# Reading a minibinder interface on FlgN

The target is FlgN, a flagellar biosynthesis protein from Gammaproteobacteria. Its binding site lies across several helices and mixes nonpolar, polar and charged side chains. The starting design, a 64-residue minibinder, meets it mainly through its first helix.

Target sequence: MIEPSLILSLLNKQQEHLQVLLSLLKSELAAISSRDVERLDQGCVSKVQQLELIQQLDQQISELPQLAELKNQSWFSDAVSQLDNLLEQCKEQNEVNRQSVEQSQLVVERFKHEILQNRGKAGLTYTAKGKPAVDSIGKGIKA

Starting design: MKSFRRKRLILKYEMLQKQIELFIFLYPGSGDEEVEEAIEEAEERKEEAEEELEELEEEEEDDD

Here is the predicted structure of the unmutated complex.
């Protein structure tokens, strides 16, 4: 038989690990902006470490002999909902970070495209849609 | 419990995949040896998460 205070301790510890993971994910967003390889590498190690701690506690909670009884109790159900909410927040922050990496790639590619487009714009500005001066010149050239 | 475990494993996979992409795209020439080791470790942990997801799905079938 496992005492309720031990069960609460496991749930509180899991909440702490999830909060630390969320904090690490927010730090990662800042590190992406600074392009600090050492911070990003250390952040990766820390995040994996937190995931391992979360996994170990989740296994311990799932192995509780009185789990079926606990599921009927509102304090346990509420605590589990809180953990699920924190995990969802981690998932949302990770998606923000992934989009930040993708946006960094898109900015570089847009810059390349604008350089190439400026070279092509010399040809494109002679089209009918370009400019008032082009309209007065371009009427004889446009098909 | 199984829903939480599934979500955690999916998050682990997604975090590790993002980390690999980050190292490849943002630091293409910075200490290739260290980056390669980090990538290999991340890939191994991704495989572990996939295996655990397969085990979880098998447990759900046994509960029929």
């Amino acid at each position: 038989m496992i005492e309720p205070s031990l069960i609460l301790s496991l749930l509180n510890k899991q909440q702490e690990h999830l909060q630390v993971l969320l904090s690490l994910l927010k730090s990662e967003l800042a590190a992406i902006s600074s392009r600090d390889v050492e911070r990003l590498d250390q952040g990766c190690v820390s995040k994996v470490q937190q995931l391992e701690l979360i996994q170990q506690l989740d296994q311990q909670i799932s192995e509780l002999p009185q789990l079926a009884e606990l599921k009927n109790q509102s304090w346990f159900s509420d605590a589990v909902s809180q953990l699920d909410n924190l995990l969802e927040q981690c998932k949302e922050q990770n998606e923000v970070n992934r989009q930040s990496v993708e946006q960094s790639q898109l900015v570089v590619e847009r810059f390349k495209h604008e350089i190439l487009q400026n070279r092509g714009k010399a040809g494109l500005t002679y089209t009918a849609k370009g400019k008032p001066a082009v309209d007065s010149i371009g009427k004889g050239i446009k098909a | 419990m199984k829903s939480f475990r599934r979500k955690r494993l999916i998050l682990k996979y997604e975090m590790l995949q993002k980390q690999i992409e980050l190292f490849i795209f943002l630091y293409p020439g910075s200490g290739d040896e260290e980056v390669e080791e980090a990538i290999e470790e991340a890939e191994e942990r991704k495989e572990e998460a996939e295996e655990e997801l397969e085990e979880l799905e098998e447990e759900e079938e046994d509960d029929d």

The structures and outcomes here are computed, so every effect on binding is a model's plausible guess rather than a measurement. Substitutions are always in the binder, and each mutant is compared with the incumbent, the best design so far.

## 1. How does K7->G + L11->T fare?

It underperforms the starting design badly in silico and is dropped. Binder K7 had formed a salt bridge with target D84, while binder L11 rested against target C90, K91 and N94. The mutant cannot be placed reliably. Glycine removes a side chain and threonine adds polarity, and both favor helices less, so either could be responsible.

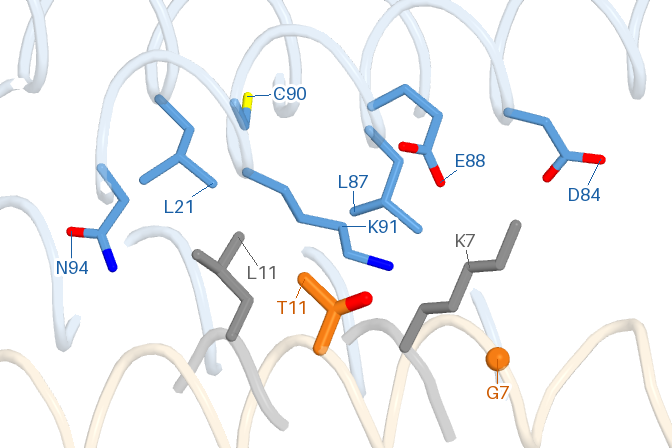
K7->G + L11->T near target D84, L87, C90 and K91, with old side chains gray, new ones orange and target residues blue. Dashes in these pictures mark polar contacts in a single prediction; a bond that most other predictions lack is treated as absent in the text.

## 2. What does K18->N do?

It draws level with the incumbent in silico and is not kept. Lysine, on the first helix, paired with target E28 and hydrogen-bonded to N94, but sat near the positive K47. Asparagine touches only target R98. Losing both attraction and repulsion may roughly cancel.

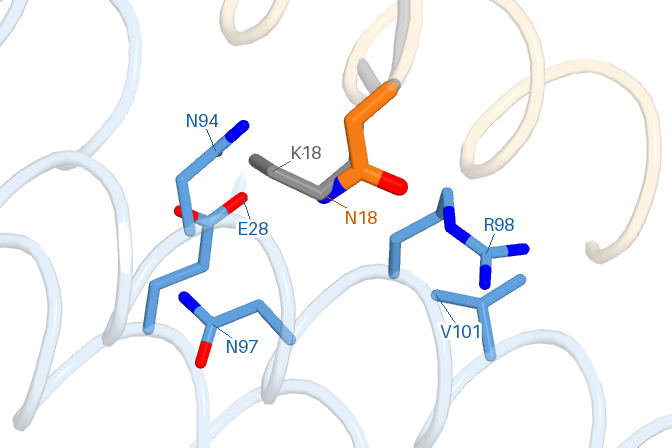
K18->N with target E28, N94, N97 and R98.

## 3. What comes of K7->L + M15->I?

This mutant outperforms in silico and becomes the incumbent. Binder L7 gives up the salt bridge to target D84 and only grazes L87 and E88. Binder I15 keeps methionine's contacts with target L21, L25, L51 and N94, though not K47. Elsewhere, binder R5 gains a salt bridge to target D58. The less flexible isoleucine may suit this leucine-rich patch, but neither substitution is tested alone.

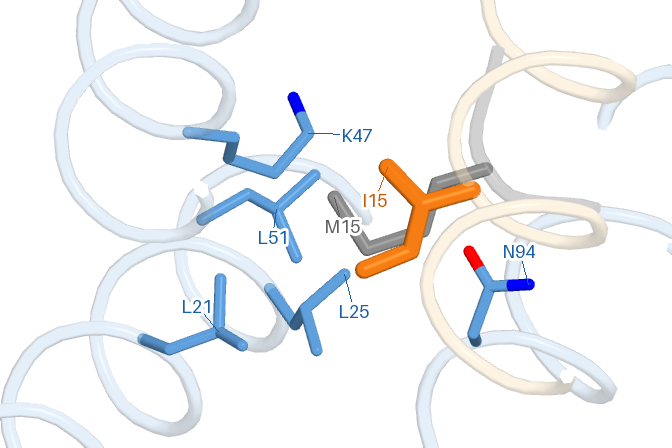
M15->I with target L21, L25, K47, L51 and N94.

## 4. How does E21->L + L22->Y + Y27->L compare?

In silico it underperforms by a wide margin and is discarded. Binder E21 had been near the like-charged target E102, binder L22 against target L40 and V101, and the binder's loop residue Y27 against target V37. No dependable complex emerges. Tyrosine might crowd leucine's nonpolar spot, though any of the substitutions could contribute.

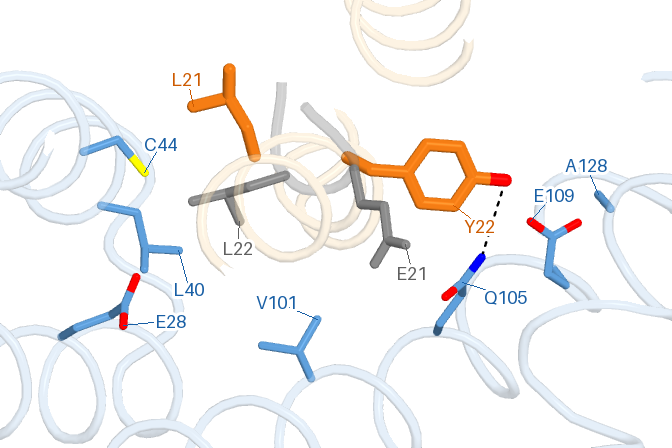
E21->L + L22->Y with target E28, L40, V101 and Q105.

## 5. What happens with F23->G + F25->T?

The incumbent stays, as the mutant underperforms severely in silico. Late in the first helix, binder F23 had covered target C44, and binder F25 had met target S104, Q105 and V108. The mutant's position is uncertain. Removing both rings sheds nonpolar surface, and glycine may loosen the helix.

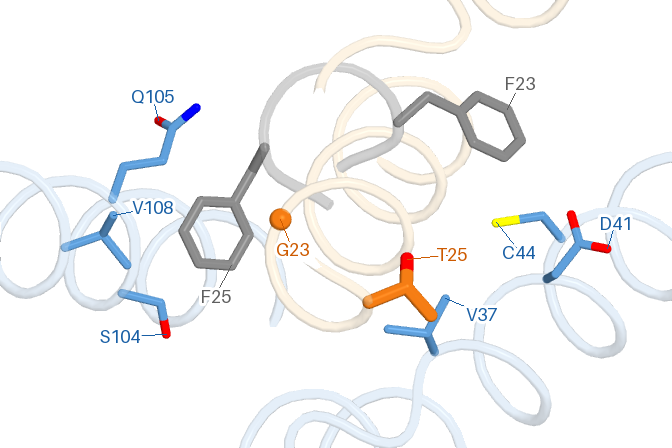
F23->G + F25->T, laid onto the earlier design's pose, with target C44, S104, Q105 and V108.

## 6. Where does K18->A leave the design?

It outperforms the incumbent in silico and is carried forward. Alanine abandons lysine's bonds to target E28 and N94, escapes the repulsion from K47 and touches only R98. Binder I15 now reaches target K47, and binder F25 reaches target V101. Asparagine had the same contact without a gain, so alanine's smaller size or stronger helix preference may explain the difference.

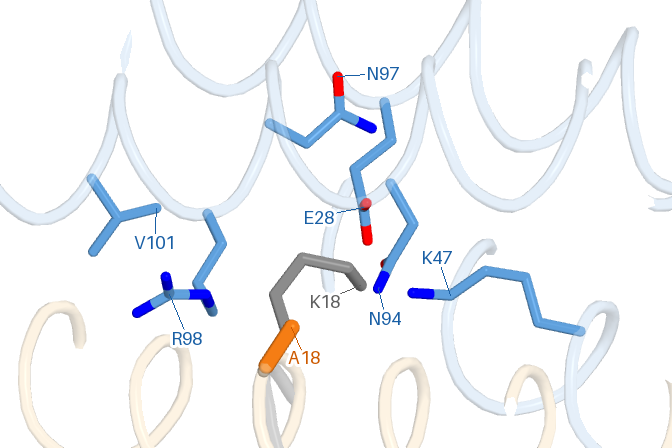
K18->A with target E28, K47, N94 and R98.

## 7. How does L11->F + L22->F + Y27->R perform?

It underperforms heavily in silico and is set aside. Binder L11 had contacted target C90 and K91, binder L22 target L40, and binder Y27 target V37. The model finds no convincing arrangement for the mutant. The rings may be too bulky for the leucine sites, but the new charge in the loop is also a candidate.

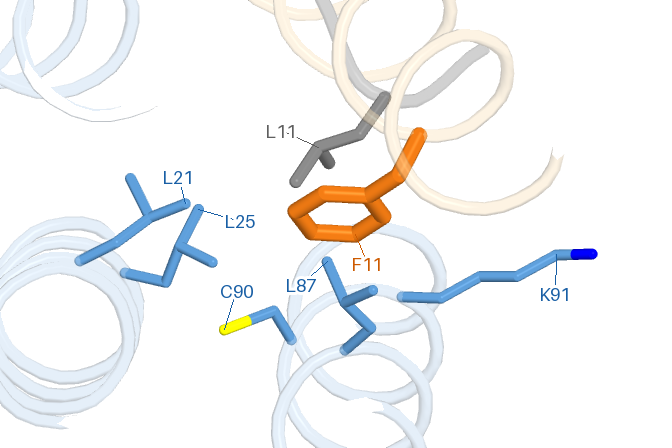
L11->F with target L21, L25, L87, C90 and K91.

## 8. What is the effect of M1->I + R8->E?

The pair underperforms sharply in silico, leaving the incumbent in place. At the binder's tip, M1 had lain against target F76 and V80. Binder R8 had run along target I54, Q55 and L87 and paired with D58. With no trustworthy placement, repulsion between glutamate and target D58 is only an inference, and isoleucine may share the blame.

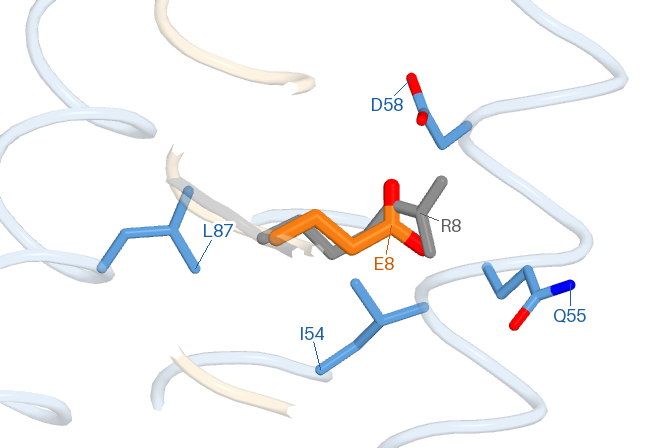
R8->E, laid onto the earlier design's pose, with target I54, Q55, D58 and L87.

## 9. What follows from L11->V + F25->V + Y27->H?

The mutant outperforms in silico and takes over as incumbent. Binder V11 trades target C90 for L87 while keeping K91. Binder V25 retains target V101 and Q105 but releases R35 and S104. In the loop, binder H27 exchanges contact with target V37 for a hydrogen bond to D41. Compact nonpolar side chains and a polar partner for the aspartate may all help, though their shares are unknown.

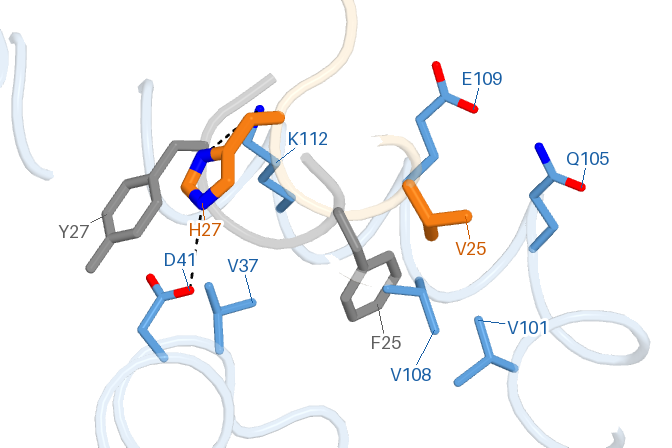
F25->V + Y27->H with target V37, D41, V101 and Q105.

## 10. How does R5->N + Q19->Y + E52->L do?

It underperforms greatly in silico and is not retained. Binder R5 had bonded to target D58 and S62, binder Q19 had touched target C44, and binder E52, on the second helix, had just brushed target Q55. The mutant's docking is unresolved. Asparagine cannot replace the salt bridge, and tyrosine may crowd target C44.

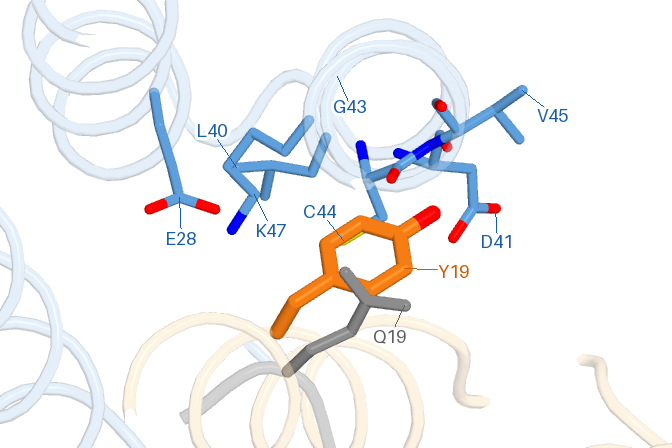
Q19->Y, laid onto the earlier design's pose, with target L40, D41, C44 and K47.

## 11. What does L7->A + E14->P + R45->E bring?

It brings no new incumbent, underperforming drastically in silico. Binder L7 had rested on target D84, L87 and E88. Binder E14 had paired with target K91, and binder R45 with target E52. No reliable complex is predicted. Proline probably disrupts the first helix, although alanine's lost bulk and the reversed charge could also matter.

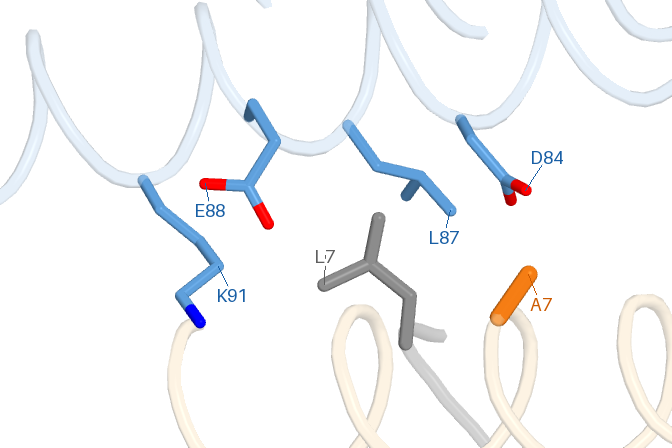
L7->A with target D84, L87, E88 and K91.

## 12. Where does E14->L + A18->M + L26->H land?

Far behind: it underperforms in silico and is dropped. Binder E14 had bonded to target K91 and N94, binder A18 had touched target R98, and binder L26 had met target V37 and L40. The mutant has no secure placement. It removes a salt bridge, enlarges a small residue and puts a polar ring against nonpolar partners, so the cause is unclear.

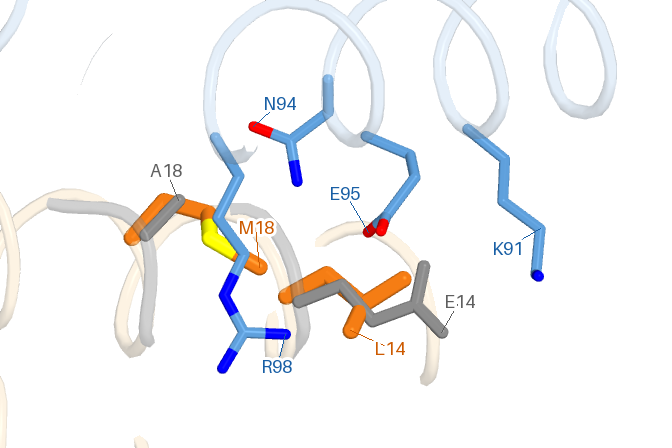
E14->L + A18->M, laid onto the earlier design's pose, with target K91, N94, E95 and R98.

## 13. What changes with R8->L + R45->K?

The mutant roughly matches the incumbent in silico and is not adopted. Binder L8 loses the salt bridge to target D58, keeps I54 and Q55, and adds L87. Nonpolar contact may offset the lost pairing. On the second helix, binder K45 preserves arginine's contact with target V48 and its salt bridge to target E52.

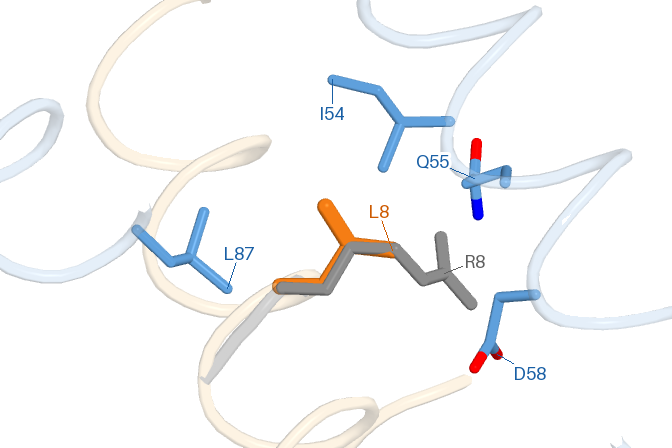
R8->L, with the old binder laid onto the new pose, near target I54, Q55, D58 and L87.

## 14. How does F23->L turn out?

Leucine outperforms phenylalanine in silico, giving a new incumbent. Both touch target C44, so the visible differences lie nearby: binder Q19 gains hydrogen bonds to target K47 and the backbone of C44, and binder L16 reaches target L51. A smaller side chain that still covers the cysteine may let the helix settle better.

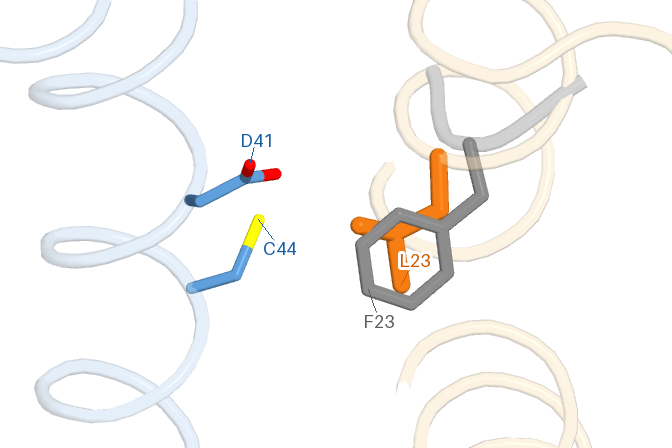
F23->L with target D41 and C44.

## 15. What results from R8->L + R45->M?

It ties, near enough, in silico, and the incumbent remains. Binder L8 lies against target I54, D58 and L87, while binder M45 still touches target V48 and E52. Both arginine salt bridges vanish, suggesting that neither is essential when nonpolar contact persists.

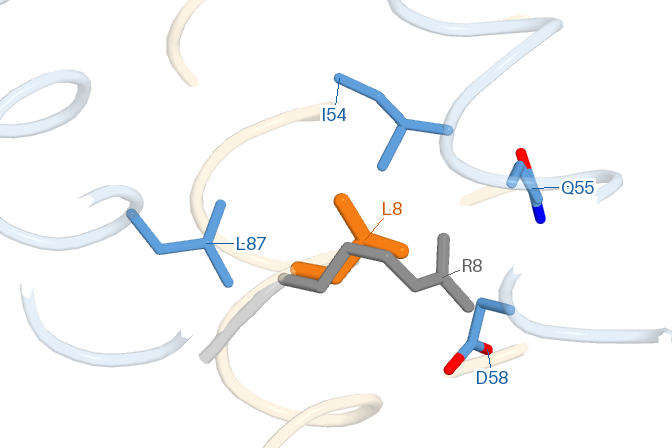
R8->L with target I54, Q55, D58 and L87.

## 16. How does R8->L + E21->L measure up?

The two designs perform about equally in silico, so the incumbent stands. Binder L8 again replaces a salt bridge with nonpolar contact. Binder L21 gives up pairing with target R98 but sheds repulsion from E102, and touches V101 and E102. Its tolerance here hints that mutant 4 suffered from its other substitutions, although the background differs.

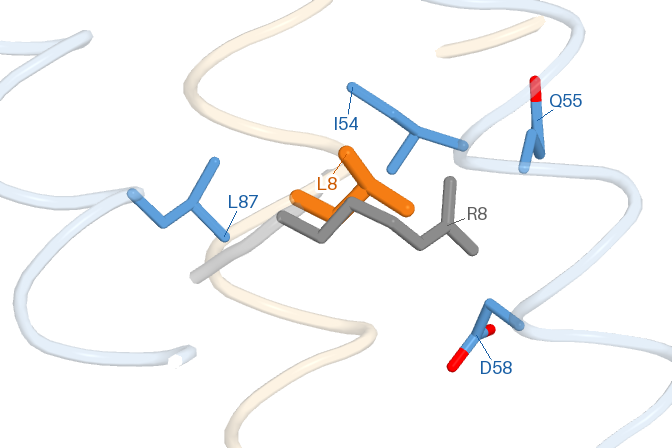
R8->L beside target I54, Q55, D58 and L87.

## The final design and what the target favors

The overall best is mutant 14, carrying K7->L + L11->V + M15->I + K18->A + F23->L + F25->V + Y27->H. It far outperforms the start in silico, with a confidently predicted interface.

Final sequence: MKSFRRLRLIVKYEILQAQIELLIVLHPGSGDEEVEEAIEEAEERKEEAEEELEELEEEEEDDD

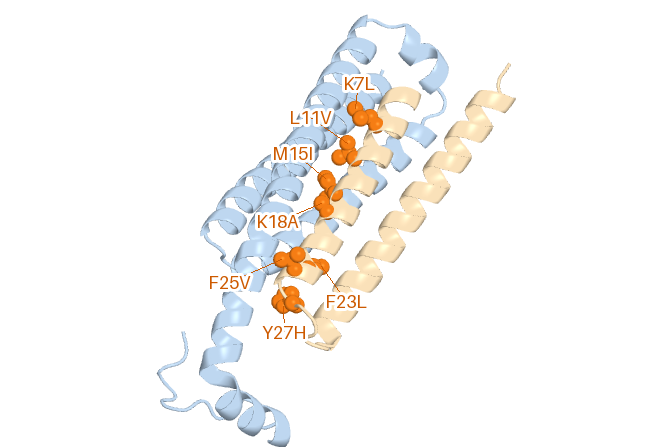
The final complex, with the target pale blue, the binder pale orange and side chains that differ from the start as orange spheres.

The predictions favor a nonpolar face on the first helix. Binder F4, never varied, meets target L18, L83 and L87. Binder L7 and V11 also meet target L87, binder I15 meets target L21 and L51, and binder L22, V25 and L26 cover target L40 and V101. Single substitutions give the clearest preferences: alanine at binder position 18 and leucine at 23.

Polar partners accompany this face, though none is tested alone: binder R5 with target D58, binder E14 with target K91, binder Q19 with target K47, and binder H27 with target D41. Binder positions 8, 21 and 45 tolerate nonpolar replacements without a modelled gain.

The predictions argue against glycine or proline in the first helix, aromatic rings at binder positions 11, 19 and 22, and acidic residues at 8 and 45, which face target D58 and E52. These cautions all come from combined substitutions, so each remains an inference.